User: How does a small binder grip a surface where greasy side chains lie among acidic ones and exposed backbone? The target is a bacterial glutaredoxin-like domain protein.

Target: MYIDDQLKEELQKVLSVLTKDVKIVFFTQELECQYCRETKGILTELADINDRLHLEVKNFVNDKADAEKYGVDKIPATVLLDENGKDYGIRYYGIPSGYEFASLLEDIKMLGTGVTGLPQEIEEEVKKIDKPVHMQVFVTPTCPYCPQAVITAHKFAYLNDNIKSDMVEATEFPHLSQKYNVRGVPRTVINESAFLEGAAPEQTVLEKVKEALNTIIV

Starting minibinder, 70 residues: DDRSRRGNNFLYIFFDTFVRPLVREGLSREEIEEAIREFAEVMKGVFDEDFTDRFFDRFRDLFDDFFDRR

The two are predicted to dock like this:
């Protein structure tokens, strides 16, 4: 009982644009997970709102083969798939609350329409990337500029199978936040060693990805 | 059982993930109210404006209740 009738009606309107099914695979467990229960509740009720949304709930420990298949190594984890079950590498780690609820809705609309909204020249450049890219966008629910960074990273992942992109809620994963020296959000970590501080236009994010792949400093 | 609170777990999740962290960071009640108003303004781009206003009116009741008890 996370989504009341008034919010449900608004979400029905927001999601009415879907023309394709969207699949959500959610990894959780009962113990030792700060927001697993709440995230499960939100996703379950969201999927009941629109017949094109489909949720599978997996146990992180008991369904280890599925977790390994999707590269899921922390929880709560939300995996977004298209109508055919294709994995673009679009992930949420932690609760998509506050501003990040808007990010989740935008990603669902992207997968359910096939439209990124990126300028065509940026889309073409993203599609040319031929080396593995892993983007981790550290956020908090209170961060007004974090959705821009998350949505851009997820659009890149949607466009290119070499790109995997995670939203990471920084307070739920303090060891990762410490590892990557996250002191402000959004902070985008690219391939473990390149960083972008703050939200940036899509072209700037693309340039940083290219820099991370092609720059070697002695 | 508080009947007014049981029917809106989304409000309580927002409170726990948005307001409580700002309190922990040391923001004043007034600063947190401003952050909530800024959030509500952004959400008018996602949801209907009348719905957004009603949602945050209900949230203000929860917010005021929290601070008045403390």

Expert: It has to bury the nonpolar groups without stranding polar ones away from water. All structures and binding outcomes here are computed, not measured. Each round is compared with the reference, the best design so far, and each swap is in the binder.

User: What happens with F47W, in the loop after helix 2, together with R54K in helix 3?

Expert: The pair underperforms in silico. F47 nestles among target L7, E10, L11, V14, F101 and L105, whereas tryptophan keeps only L7 and F101. Either residue at 54 just grazes target Q6, so the bulkier ring is the likelier cause, though it isn't tested separately.

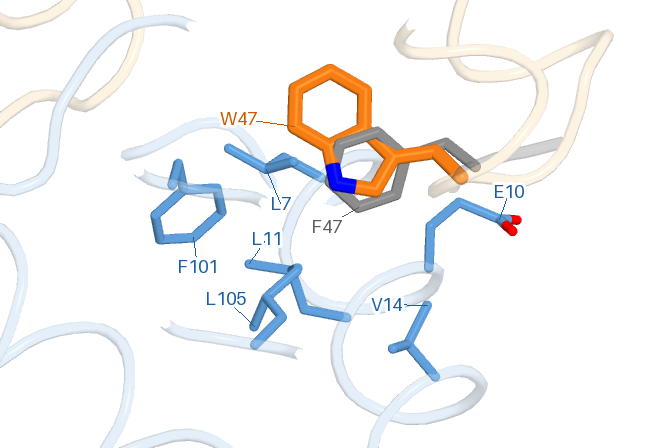
F47W beside target L7, E10, L11, V14, F101 and L105, with the old side chain gray, the new one orange and target residues blue. Each close-up shows one of several predicted models, with close polar atoms joined by dashes; some don't hold up in repeat predictions, and the text doesn't count them.

User: And F18Y, in helix 1?

Expert: It is expected to reduce affinity sharply. F18 lies against target Y99, P141 and T142, and tyrosine loses P141. The added hydroxyl may fit poorly in this spot.

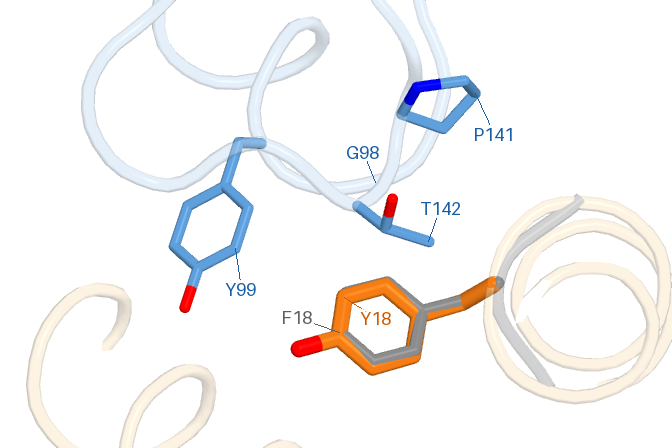
F18Y with target G98, Y99, P141 and T142.

User: What does F47T do?

Expert: It makes a much poorer predicted binder. Threonine only brushes target V14 and L105, apparently too short to fill the hydrophobic patch. Binder M43 and V46 gain contacts, but backbone hydrogen bonds to target Y2 and E10 disappear.

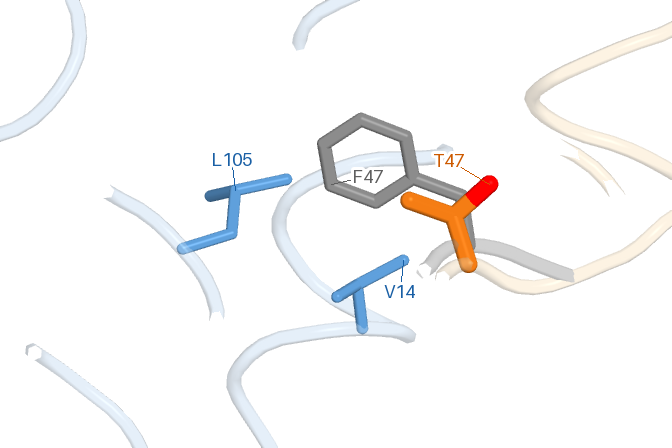
F47T near target V14 and L105, with the old binder superimposed on the new pose.

User: How about E38D in helix 2 with R58N in helix 3?

Expert: Predicted affinity is about unchanged. Position 38 remains at the fringe of target Y99, while N58 gives up arginine's salt bridge to target D4. That bridge seems dispensable, perhaps because water competes for the charges. The starting design remains the reference.

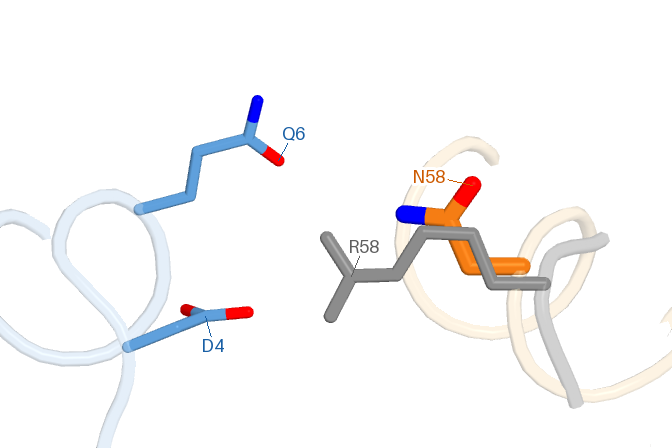
R58N with target D4 and Q6.

User: What of F18L with E38R?

Expert: This design underperforms badly in silico. Leucine keeps target T142 but loses Y99 and P141, while R38 reaches target P144. Losing the broad ring plausibly hurts, though the arginine could contribute.

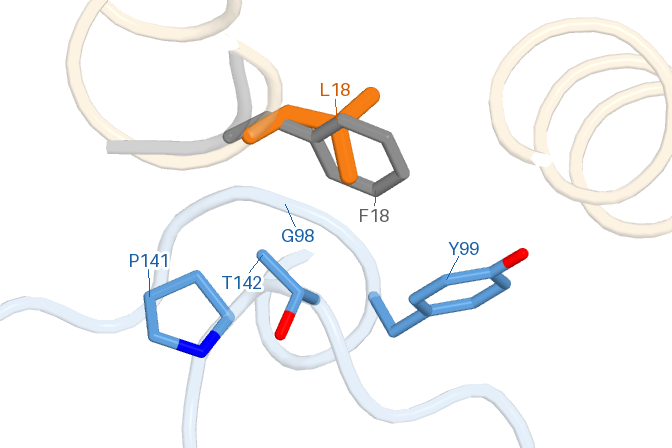
F18L with target G98, Y99, P141 and T142.

User: Suppose helix 1 takes both F10Y and F14Y?

Expert: Together they are expected to reduce affinity greatly. Position 10 still touches target L7, I42 and F101 and keeps its backbone hydrogen bond to Y2, and position 14 still meets target G98. Binder D16 even gains a hydrogen bond to target Y35. The contacts don't explain the drop, but burying a hydroxyl at either position could be costly.

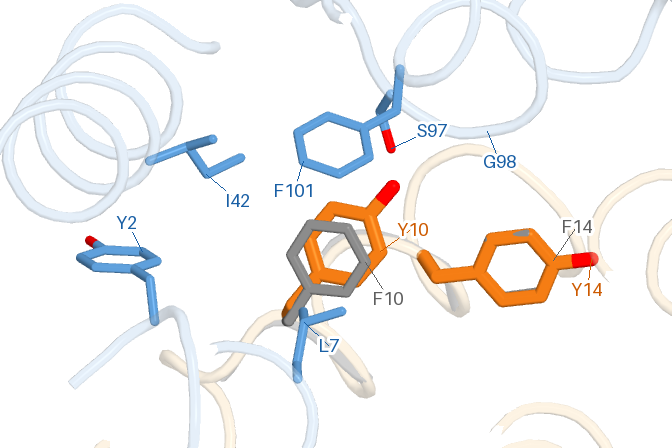
F10Y and F14Y among target Y2, L7, I42, S97, G98 and F101.

User: And D16W, on the same helix?

Expert: It performs about like the reference in silico and isn't kept. D16 hardly reaches target Y35, and tryptophan finds no lasting partner. Nearby contacts rearrange, with binder F10 gaining target L11 and E45 but losing its bond to Y2, for no net benefit.

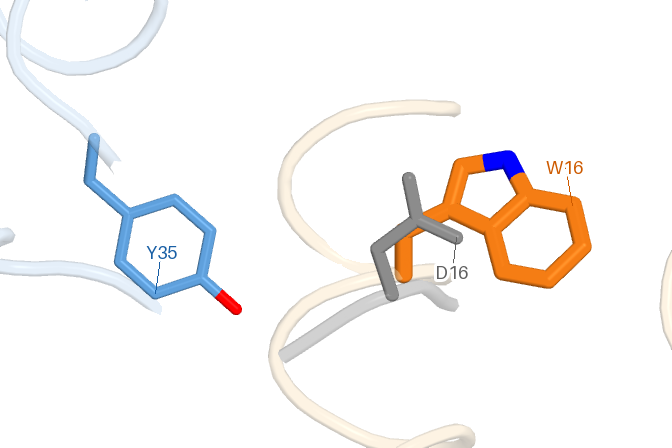
D16W near target Y35.

User: What comes of F10D?

Expert: A poorer predicted binder results. Aspartate retains the backbone bond to target Y2 and contact with L7, but loses I42 and F101 and sits near the acidic D4. Lost hydrophobic burial and charge repulsion probably both count.

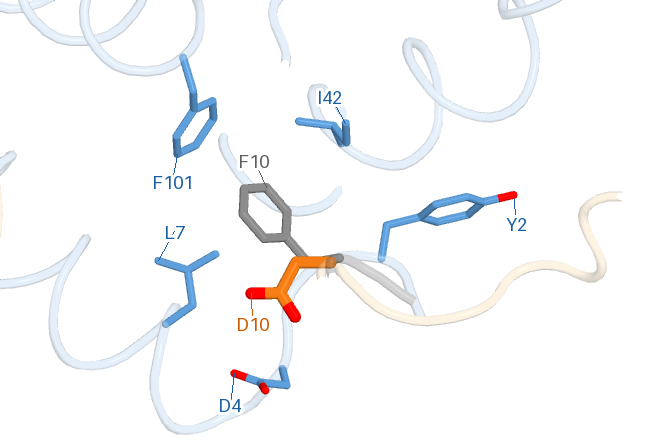
F10D with target Y2, D4, L7, I42 and F101.

User: How does F18R with E38M fare?

Expert: It underperforms by a wide margin in silico. The binder can't be placed reliably, so its new contacts are unknown. A charge may be ill suited to F18's niche by target Y99 and P141, but the two swaps can't be separated.

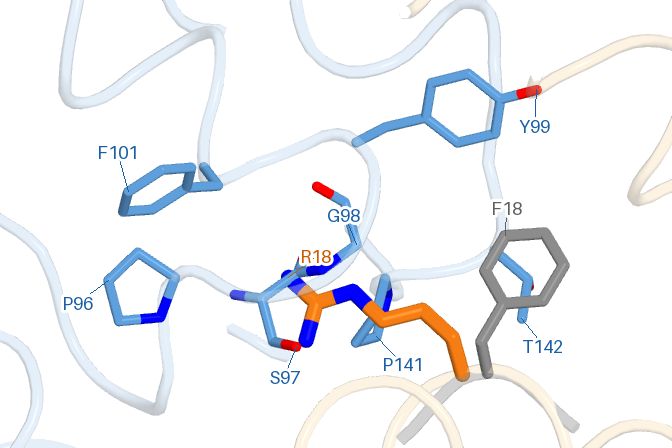
F18R, with the variant overlaid on the earlier design's pose, near target P96, S97, G98, Y99, F101, P141 and T142.

User: What about V42Y, in helix 2?

Expert: This swap is expected to enhance affinity. Valine touches only target Y99, while tyrosine extends to A102 and P147, and binder F14 picks up target S97. The longer side chain probably covers nonpolar surface that valine leaves open. V42Y is carried forward in the new reference.

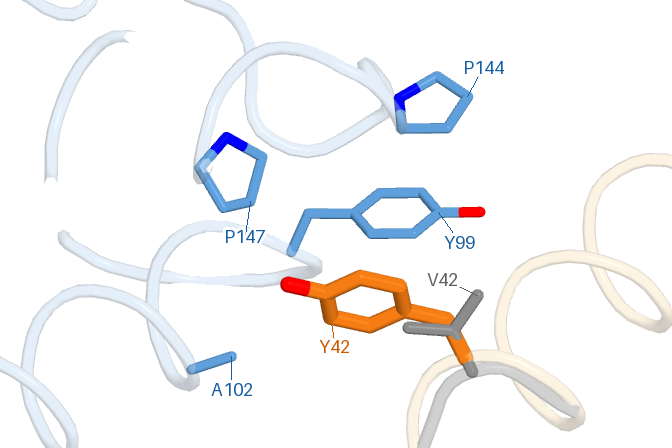
V42Y with target Y99, A102, P144 and P147.

User: And F39Q in helix 2, with R54N?

Expert: That combination is a poorer predicted binder than the new reference. Glutamine preserves F39's contacts with target G98 and Y99 and adds a hydrogen bond to G98's backbone, while position 54 stays marginal. However, binder Y42 loses target A102 and binder F14 loses S97. The extra bond may not repay the cost of taking an amide out of water, though R54N could also matter.

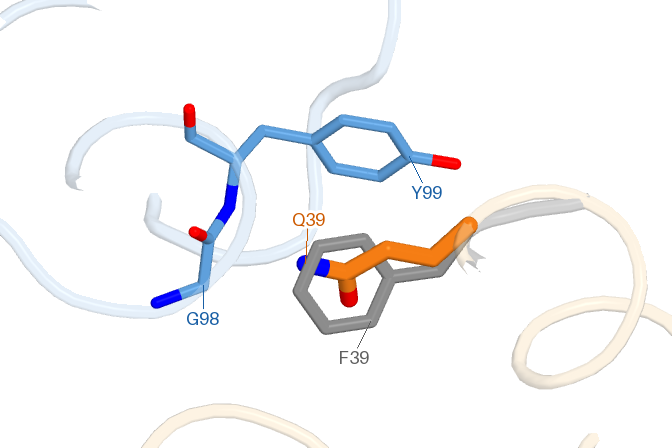
F39Q with target G98 and Y99.

User: What do N8T and N9G do, in the loop before helix 1?

Expert: They leave predicted affinity much as it was and aren't kept. T8 loses N8's backbone hydrogen bond to target Y2, and position 9 skims target M1 and Y2 before and after. This edge of the interface appears tolerant.

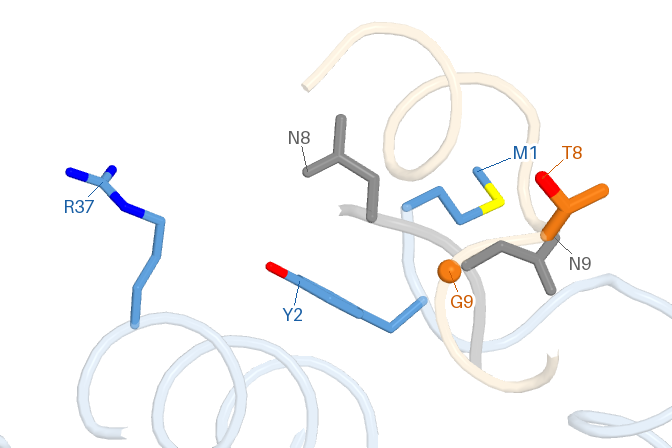
N8T and N9G near target M1, Y2 and R37.

User: And F39L alone?

Expert: It roughly ties the reference in silico, so the reference stands. Leucine loses target G98 but keeps both the contact and the backbone hydrogen bond with Y99. A ring seems unnecessary here.

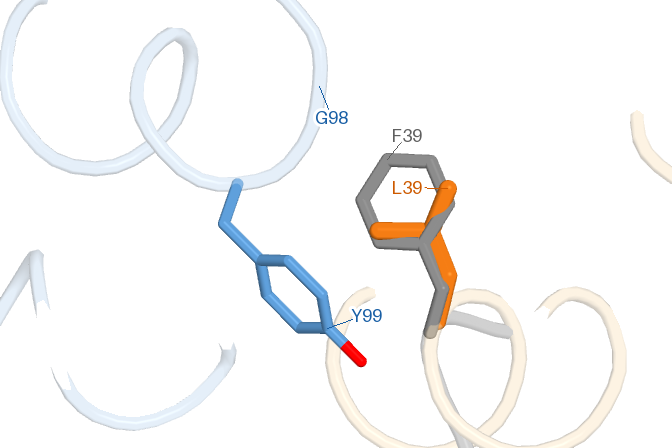
F39L with target G98 and Y99.

User: What if F14L accompanies F39L?

Expert: The pair outperforms the reference in silico, and both swaps are carried forward. L39 behaves as before. F14 rests against target S97, G98 and F101, whereas leucine only lightly meets S97 and G98. Since F39L alone is neutral, F14L probably makes the difference, at least alongside L39. The contacts don't show why, though a smaller side chain might ease crowding against the target loop.

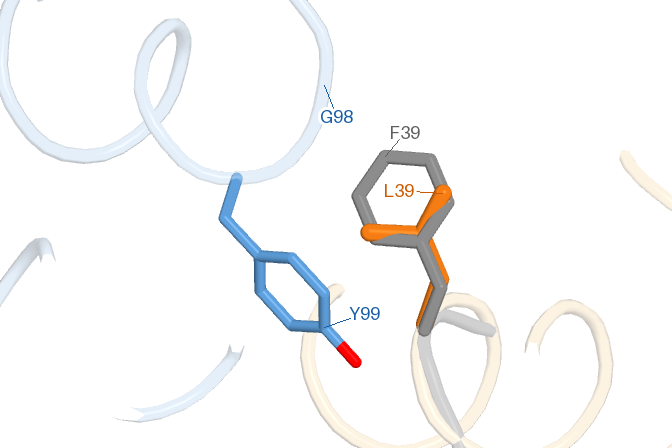
F39L with target G98 and Y99.

User: How about I13L in helix 1 with F47Y?

Expert: The result is a comparable predicted binder, and neither swap is kept. L13 retains target Y2, E38 and I42 and adds I95. Y47 keeps target L7 and E10 but loses L11, V14, F101 and L105. The swaps may offset each other, or tyrosine may simply be close enough to phenylalanine in size.

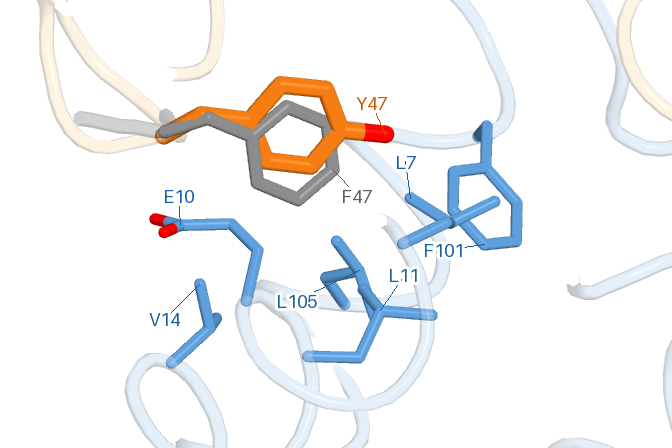
F47Y with target L7, E10, L11, V14, F101 and L105.

User: Which design comes out best overall?

Expert: The one carrying F14L, F39L and V42Y. It is a far better predicted binder than the start, with a confidently modelled interface.

Final sequence: DDRSRRGNNFLYILFDTFVRPLVREGLSREEIEEAIRELAEYMKGVFDEDFTDRFFDRFRDLFDDFFDRR

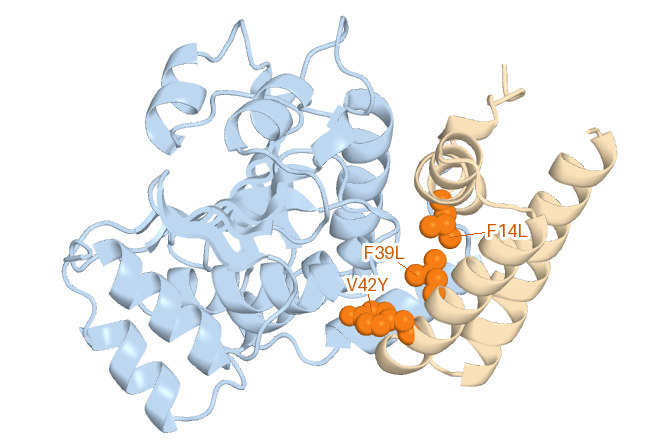
The whole final complex, with the target pale blue, the binder pale orange and side chains that differ from the start as orange spheres.

User: So what does this target want from a binder?

Expert: The predictions favor well-fitted hydrophobic side chains. Phenylalanine suits binder position 10, against target L7, I42 and F101; position 18, against Y99, P141 and T142; and position 47, in the patch around L11, V14 and L105. Tyrosine at 42 reaches toward target P147, leucine is preferred at 14, and leucine or phenylalanine serves at 39. Binder I13, T17 and F51 supply further contacts, while 8, 9, 16 and 58 appear less demanding.

The predictions disfavor an acid at 10, tyrosine at 18 and threonine at 47. From paired swaps, and so less certainly, they also argue against leucine or arginine at 18, tryptophan at 47, glutamine at 39, and tyrosines at both 10 and 14.